# Nanobody design against a Henriciella glutathione S-transferase domain-containing protein

Target sequence: MSDTRSKTMTKTDNTPIRAVLKLDCPFSLKFRIFVTEAGIADQFVFDVFEEGTRAYDEAKATLEKCAPEATFPAVETSPGTYMADSDTLIDHYAKAFSVDRKALPLLAYYEAGVFKAMTQMFQENREMKQKLEAA

Starting nanobody, numbered sequentially along the chain: QVQLQESGGGLVQAGGSLRLSCAASGTIFSDSEVGWYRQAPGKEREFVATIINEDTTNYADSVKGRFTISRDNAKNTVYLQMNSLKPEDTAVYYCAVTRFSDDDYEYWGQGTQVTVSS

Predicted starting complex, target first:
């Protein structure tokens, strides 16, 4: 007897939810930390792309076709339809799986620590590069 | 396609305040770097402030303590609160958006004029 009782909120079959991530992106990692700590990572298939590869270029082109602007992370919510933005995705799946986002200590640690440091270094690096180009 | 619309510019006396708004259509700002830049006549465009997420901010030295950048994700809008305005703050102010790790801003608004009179 097969067990057909497993369900997700967004699909009519048991196909995993496809998440499209960028390897060196702190927002992609934020989403992956969330789904893992929330205990729902087994609902997803993670396609992780590295900038500078053909696979990344093809993934980015697909996202550009499926939304006005494409960013990583993104999730295919139905065939050919994508949702993007890490906080939008986290809030969506937190609601769908009855997860209290604020009760996730690893996500909170990442957001307060490495995520903040990395985004701050990005801002500083951009500023320094602009100063060098002006010189 | 993302379109950016600045608003809130105008004429103000020195010491006054203005709040600029940058509203985006077609995308969400929260995974992006949003910056304010300004350009006075005959000068190069210069950095004013940037924000990533809700609390990762950076400011030009000339505006620190007087200007505050903030965002409202529900309205998909970024603000620049400008206090203690000086005549040298007179410029066209531009909003710009880029994705994390990109070298160049992808989108620029049309600009809004700020004029500070003595």
């Amino acid at each position: 007897m097969s067990d057909t009782r497993s369900k997700t909120m967004t699909k009519t079959d048991n196909t995993p939810i496809r998440a499209v991530l960028k390897l060196d992106c702190p927002f992609s990692l934020k989403f992956r930390i969330f789904v893992t700590e929330a205990g729902i990572a087994d609902q997803f298939v993670f396609d992780v792309f590295e900038e500078g590869t053909r696979a990344y270029d093809e993934a980015k082109a697909t996202l550009e076709k499926c939304a006005p602007e494409a960013t990583f992370p993104a999730v295919e919510t139905s065939p050919g339809t994508y949702m993007a933005d890490s906080d939008t995705l986290i809030d969506h799946y937190a609601k769908a799986f009855s997860v209290d986002r604020k009760a996730l200590p690893l996500l909170a640690y990442y957001e307060a620590g490495v995520f903040k440091a990395m985004t701050q270094m990005f801002q500083e690096n951009r500023e320094m590069k602009q100063k060098l180009e002006a010189a | 396609q993302v379109q950016l619309q600045e608003s809130g510019g105008g004429l103000v006396q020195a010491g006054g305040s203005l709040r600029l708004s940058c509203a985006a259509s077609g995308t969400i700002f929260s995974d992006s770097e949003v910056g304010w830049y300004r350009q006075a006549p005959g000068k190069e465009r210069e950095f004013v402030a940037t924000i990533i997420n809700e609390d990762t901010t950076n400011y030009a030295d000339s505006v620190k303590g007087r200007f505050t950048i903030s965002r409202d994700n529900a309205k998909n809008t970024v603000y620049l609160q400008m206090n203690s305005l000086k005549p040298e703050d007179t410029a066209v102010y531009y909003c710009a958006v880029t994705r994390f790790s990109d070298d160049d801003y992808e989108y620029w608004g049309q600009g809004t004029q700020v004029t500070v009179s003595s």

All structures and binding effects described here are computed and have not been tested experimentally.

## 1. D31→W + N53→Y + T56→H

The modelled interface deteriorates sharply relative to the starting design, the first incumbent. In the binder's CDR1, D31 hydrogen-bonds to target D85 and S86 and lies against F27. In CDR2, N53 meets target F115, while T56 is peripheral. Three larger rings may crowd the site, but the mutant has no reliable pose to confirm this.

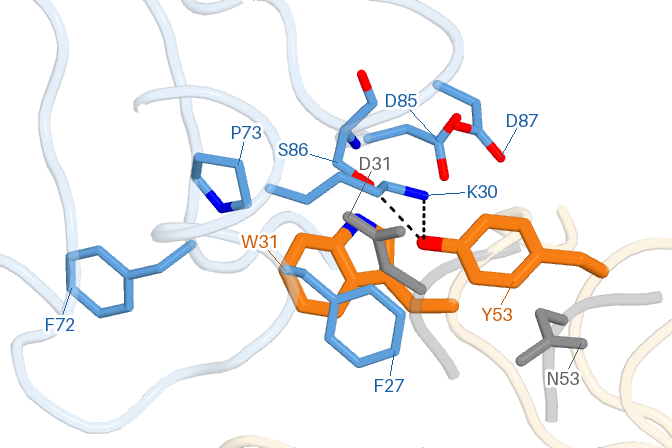
D31→W and N53→Y near target F27, K30, D85 and S86, with old side chains gray, new ones orange and target residues blue. Each close-up shows one of several predicted models, with close polar atoms joined by dashes; the description keeps to bonds found in a majority of the models.

## 2. I52→D + F100→L + Y105→E

This mutant is expected to reduce affinity greatly. Binder I52 and CDR3 residue F100 share target F27 and T119, while Y105 rests against target R126. No dependable binding mode emerges. A carboxylate at 52 is a plausible liability, since it would have to shed water beside a hydrophobic patch.

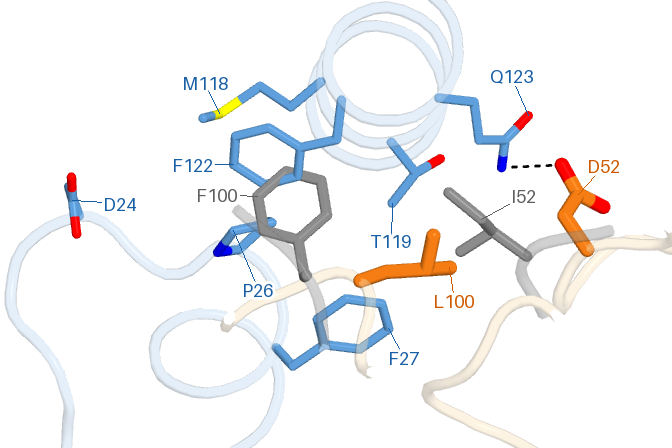
F100→L and I52→D with target P26, F27, T119 and F122.

## 3. N53→S + T57→V + D102→E

The modelled interface is essentially as good as before, so the incumbent stays. Binder S53 exchanges contact with target F115 for hydrogen bonds to K30 and D87, while E102 loses the backbone hydrogen bond to target R126. Position 57 remains marginal. The gains and losses may cancel.

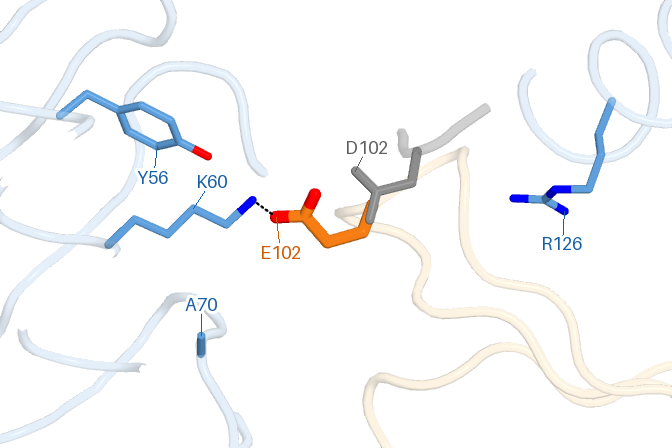
D102→E with target Y56, K60, A70 and R126.

## 4. I28→R + I51→T + F100→V

A large loss of affinity is predicted. Binder I28 and I51 make little or no contact, whereas F100 covers target P26, F27, T119 and F122. Valine offers less surface for that patch, although the other substitutions could disturb the loops. The pose is too uncertain to tell.

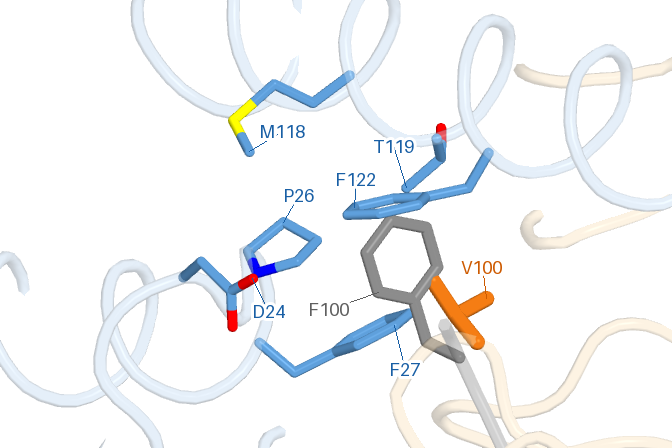
F100→V with target P26, F27, T119 and F122.

## 5. T27→A + T50→R + I52→K

Here the modelled interface deteriorates severely. Binder T27 has no steady partner, but in CDR2, T50 hydrogen-bonds to target Q123 and I52 lies against it. Two long cations may fit poorly beside this helix, which carries target R126, though no trustworthy pose is available.

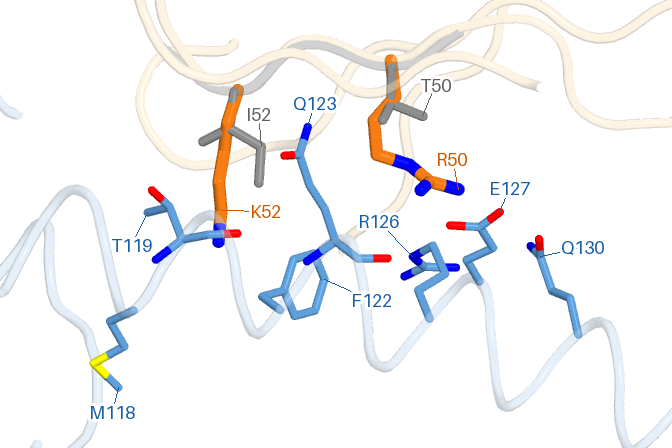
I52→K and T50→R, laid onto the earlier pose, with target F122, Q123 and R126.

## 6. G26→Y + E33→Y + D104→Y

These tyrosines are expected to reduce affinity. Binder Y26 reaches target E69, Y104 hydrogen-bonds to target R126, and Y33 settles against target T119, F122 and Q123. However, the salt bridge from CDR1 residue E33 to R126 disappears, and binder F100 loses target T119. The added aromatic contact apparently fails to compensate.

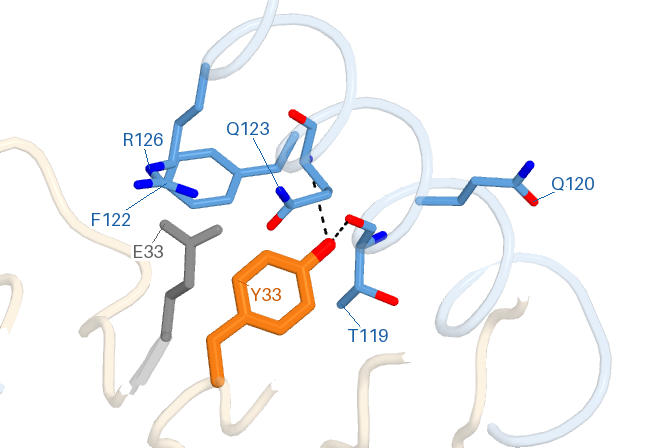
E33→Y with target T119, F122, Q123 and R126.

## 7. D31→T + T50→N + T57→R

Predicted affinity falls steeply, and the mutant cannot be placed with confidence. The substitutions alter two hydrogen-bonding positions, binder D31 at target D85 and S86 and binder T50 at target Q123, and add a charge at the CDR2 edge. Polarity alone may not suffice where bonds depend on side-chain geometry.

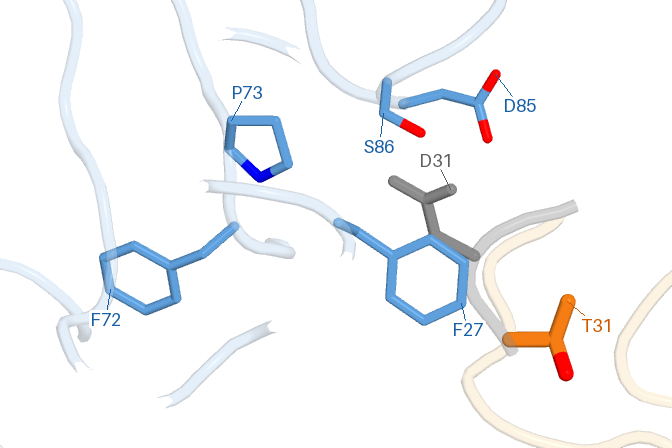
D31→T, laid onto the earlier pose, with target F27, D85 and S86.

## 8. D31→S + E33→M + D102→S

The modelled interface deteriorates. Binder S31 keeps contact with target F27 but loses the bonds to D85 and S86. M33 offers nonpolar contact in place of the salt bridge to target R126, and S102 no longer bonds to that arginine. Binder S30 and E106 pick up S86 and R126 respectively, seemingly an incomplete replacement.

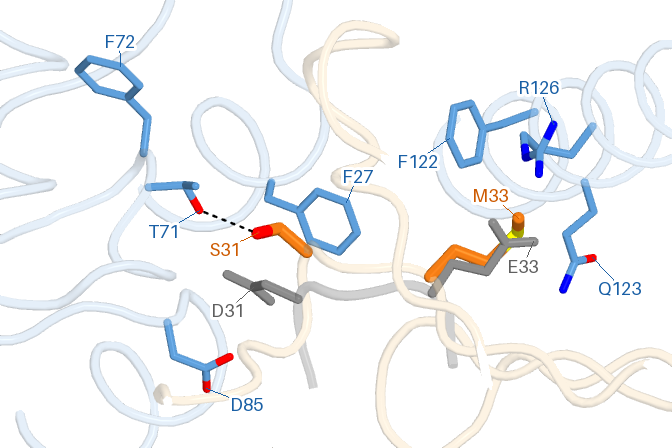
D31→S and E33→M with target F27, D85, F122 and R126.

## 9. D31→S + I51→Y + Y107→F

Lower affinity is expected for this mutant. The pose shifts, bringing binder S31 to target E69, while Y51 and F107 find no steady partner. Binder framework residues Y37, E44 and R45 gain contacts, but the E33 bridge to target R126 and the N53 contact with target F115 are lost. D31 may help hold the original orientation.

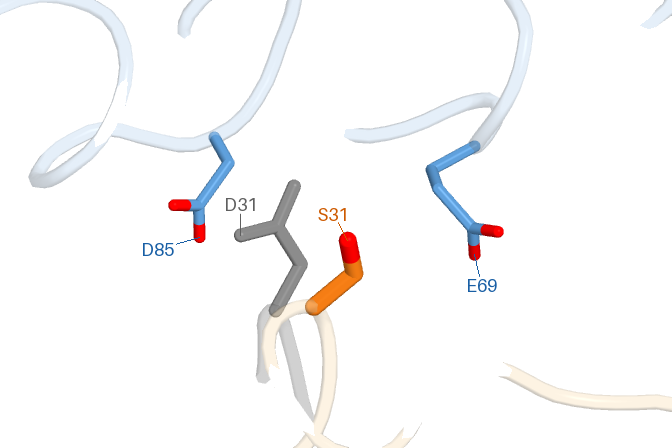
D31→S, with the old binder laid onto the new pose, beside target E69 and D85.

## 10. I28→T + E33→K + Y107→R

The modelled interface deteriorates drastically, leaving no credible pose. Binder positions 28 and 107 have little contact to lose. Charge reversal at 33 is the likeliest cause, because it replaces attraction to target R126 with probable repulsion.

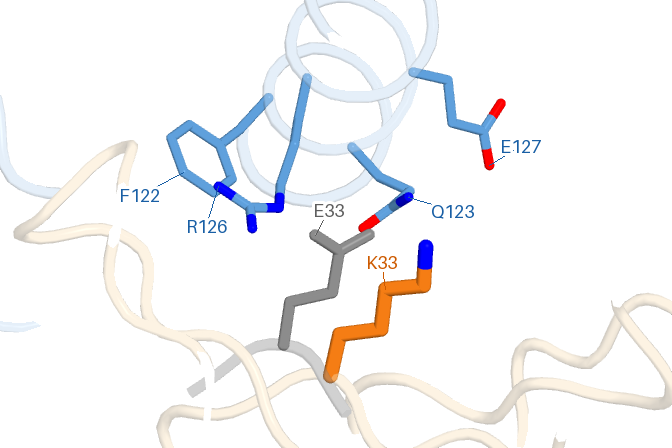
E33→K with target F122, Q123, R126 and E127.

## 11. S30→Y + D31→K + D102→W

This combination is expected to reduce affinity substantially. Binder S30 and D31 both bond to target D85, and the D102 backbone bonds to target R126. Lysine might seem a better neighbour for D85 than aspartate, but these bulky replacements may disrupt the short-range hydrogen bonds. The pose remains unresolved.

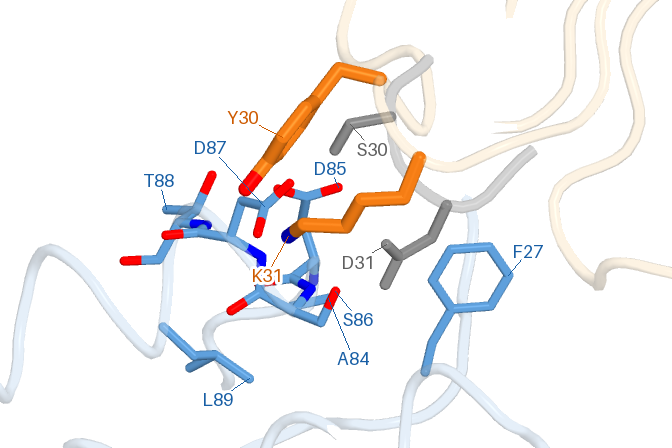
D31→K and S30→Y, laid onto the earlier pose, with target D85, S86 and D87.

## 12. R99→Y + F100→L + Y107→E

Predicted affinity is about the same, and the starting design remains the incumbent. Binder L100 retains target F27 and F122 but gives up P26 and T119. Y99 meets target E69, E107 has no steady contact, and binder D102 gains a salt bridge to target K60. Leucine is tolerated here, which suggests it does not alone explain the second mutant's decline.

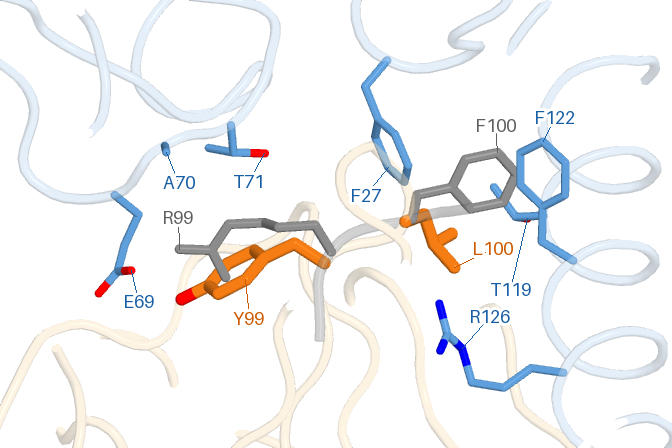
F100→L and R99→Y with target F27, E69, T71 and F122.

## 13. F100→A + S101→F + Y107→R

The modelled interface improves, and this mutant becomes the incumbent. The CDR3 ring effectively moves one position along. Binder F101 covers target P26, F27, M118 and F122 and makes a backbone hydrogen bond to K22, while A100 still contacts F27 and F122. R107 only grazes target E69, although the backbone of binder V2 now bonds to it. Better coverage of the hydrophobic patch probably contributes, but no substitution is isolated.

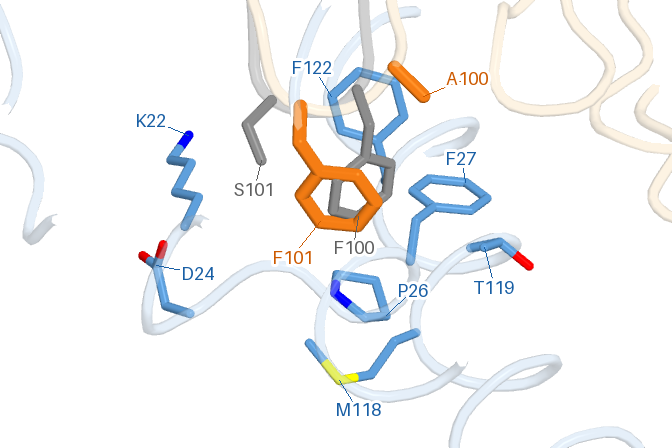
F100→A and S101→F with target K22, P26, F27, M118 and F122.

## 14. I51→A + A100→L + D103→A

No appreciable change in affinity is expected, so the incumbent stands. Binder L100 adds contact with target T119, A103 forfeits salt bridges to target R126 and K129, and position 51 stays marginal. Binder I52 also loses target F27. Extra bulk at 100 brings no net benefit in this combination.

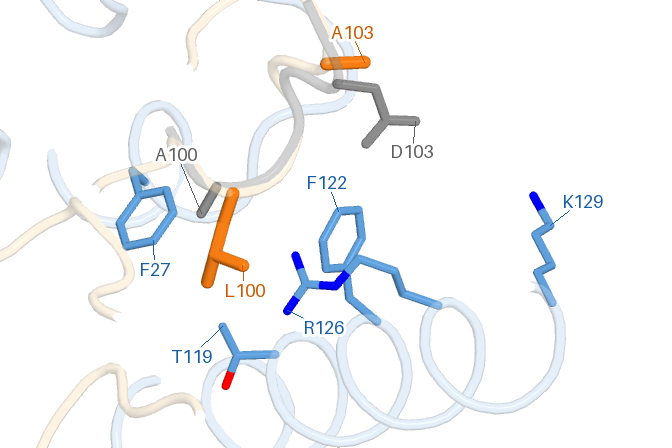
A100→L and D103→A with target F27, T119, R126 and K129.

## 15. T98→V + D102→Q + Y105→R

These CDR3 substitutions are expected to enhance affinity, and all are carried forward. Binder V98 adds target F122 to its contact with R126. Q102 gives up the bridge to target K60 but escapes the like-charged E64, lies against T71 and F72, and makes backbone-involving hydrogen bonds with Y56 and F72. A neutral amide may suit this mixed surface. The gain comes despite R105 losing the tyrosine's contacts with target E69.

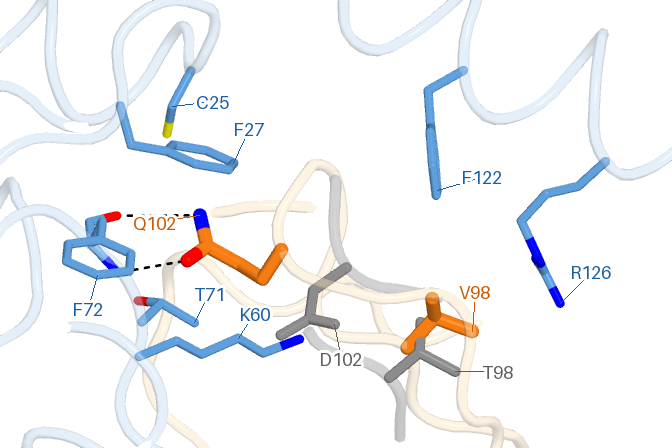
D102→Q and T98→V with target K60, T71, F72, F122 and R126.

## 16. I28→G + F29→L + D103→P

The modelled interface improves, giving a new incumbent. In CDR1, G28 brushes target D85, and L29 trades the phenylalanine's broad contact for a backbone hydrogen bond to D85. Binder S30 gains a bond to the backbone of target D87. In CDR3, P103 rests against target E51, dropping both a bridge to K60 and an unfavourable approach to E64. Smaller side chains may let CDR1 reseat, while proline may stiffen CDR3.

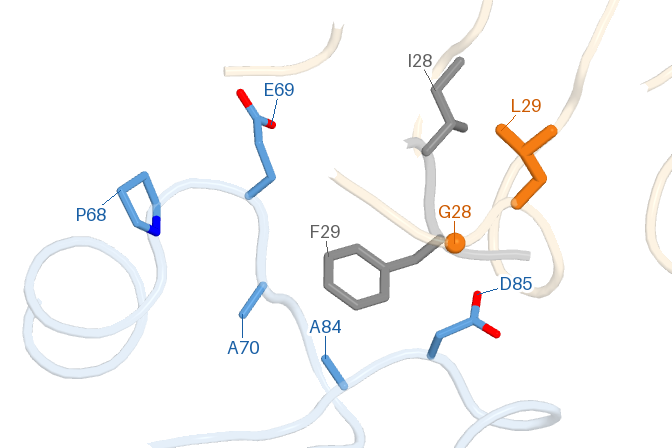
F29→L and I28→G with target E69, A70, A84 and D85.

## 17. I52→T + F101→A + R107→F

A major reduction in affinity is predicted, and the incumbent is kept. The pose shifts. Binder A101 keeps only a faint contact with target F122, T52 retains only target Q123, and F107 cannot maintain the salt bridge that R107 makes to target E69 in the incumbent. Uncovering the hydrophobic patch from both CDR2 and CDR3 probably accounts for much of the loss.

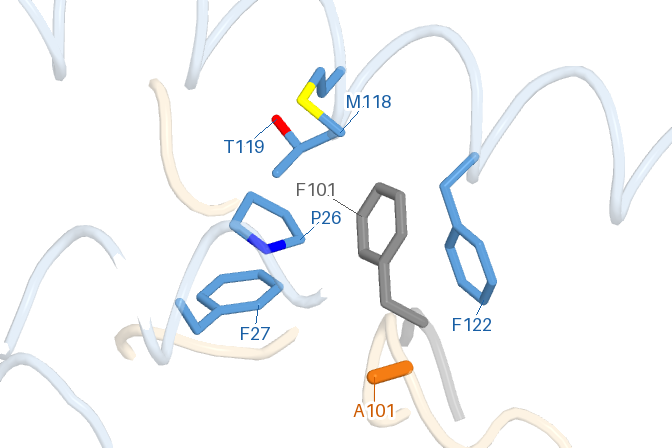
F101→A with target P26, F27, M118, T119 and F122.

## The best design and what the target favors

Mutant 16 is the best overall, with a confidently modelled interface and much higher predicted affinity than the start. It carries I28→G + F29→L + T98→V + F100→A + S101→F + D102→Q + D103→P + Y105→R + Y107→R.

Final sequence: QVQLQESGGGLVQAGGSLRLSCAASGTGLSDSEVGWYRQAPGKEREFVATIINEDTTNYADSVKGRFTISRDNAKNTVYLQMNSLKPEDTAVYYCAVVRAFQPDRERWGQGTQVTVSS

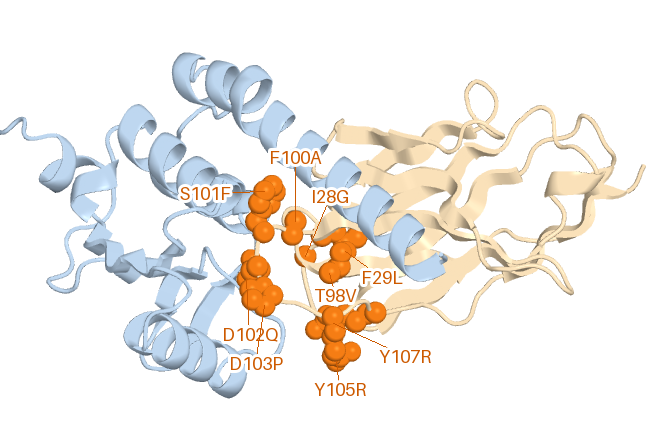
The whole final complex, with the target pale blue, the binder pale orange and side chains that differ from the start as orange spheres.

The predictions favor a hydrophobic centre over target P26, F27, M118, T119 and F122, supplied by binder I52 and F101. With that ring in place, position 100 accepts alanine or leucine, and V98 sits nearby against target R126.

Around this centre, they favor specific polar partners: binder S30 and D31 for target D85 to D87, E33 for target R126, T50 for target Q123, and R107 for target E69. Neutral Q102 and P103 appear to suit the surface around target F72 and E51.

The models argue against charged or smaller polar residues at binder 52, stripping the ring from 101, and replacing D31, E33 or T50. Every mutant altering one of those last three fares worse, although all substitutions were made in groups, so each position's individual importance remains an inference.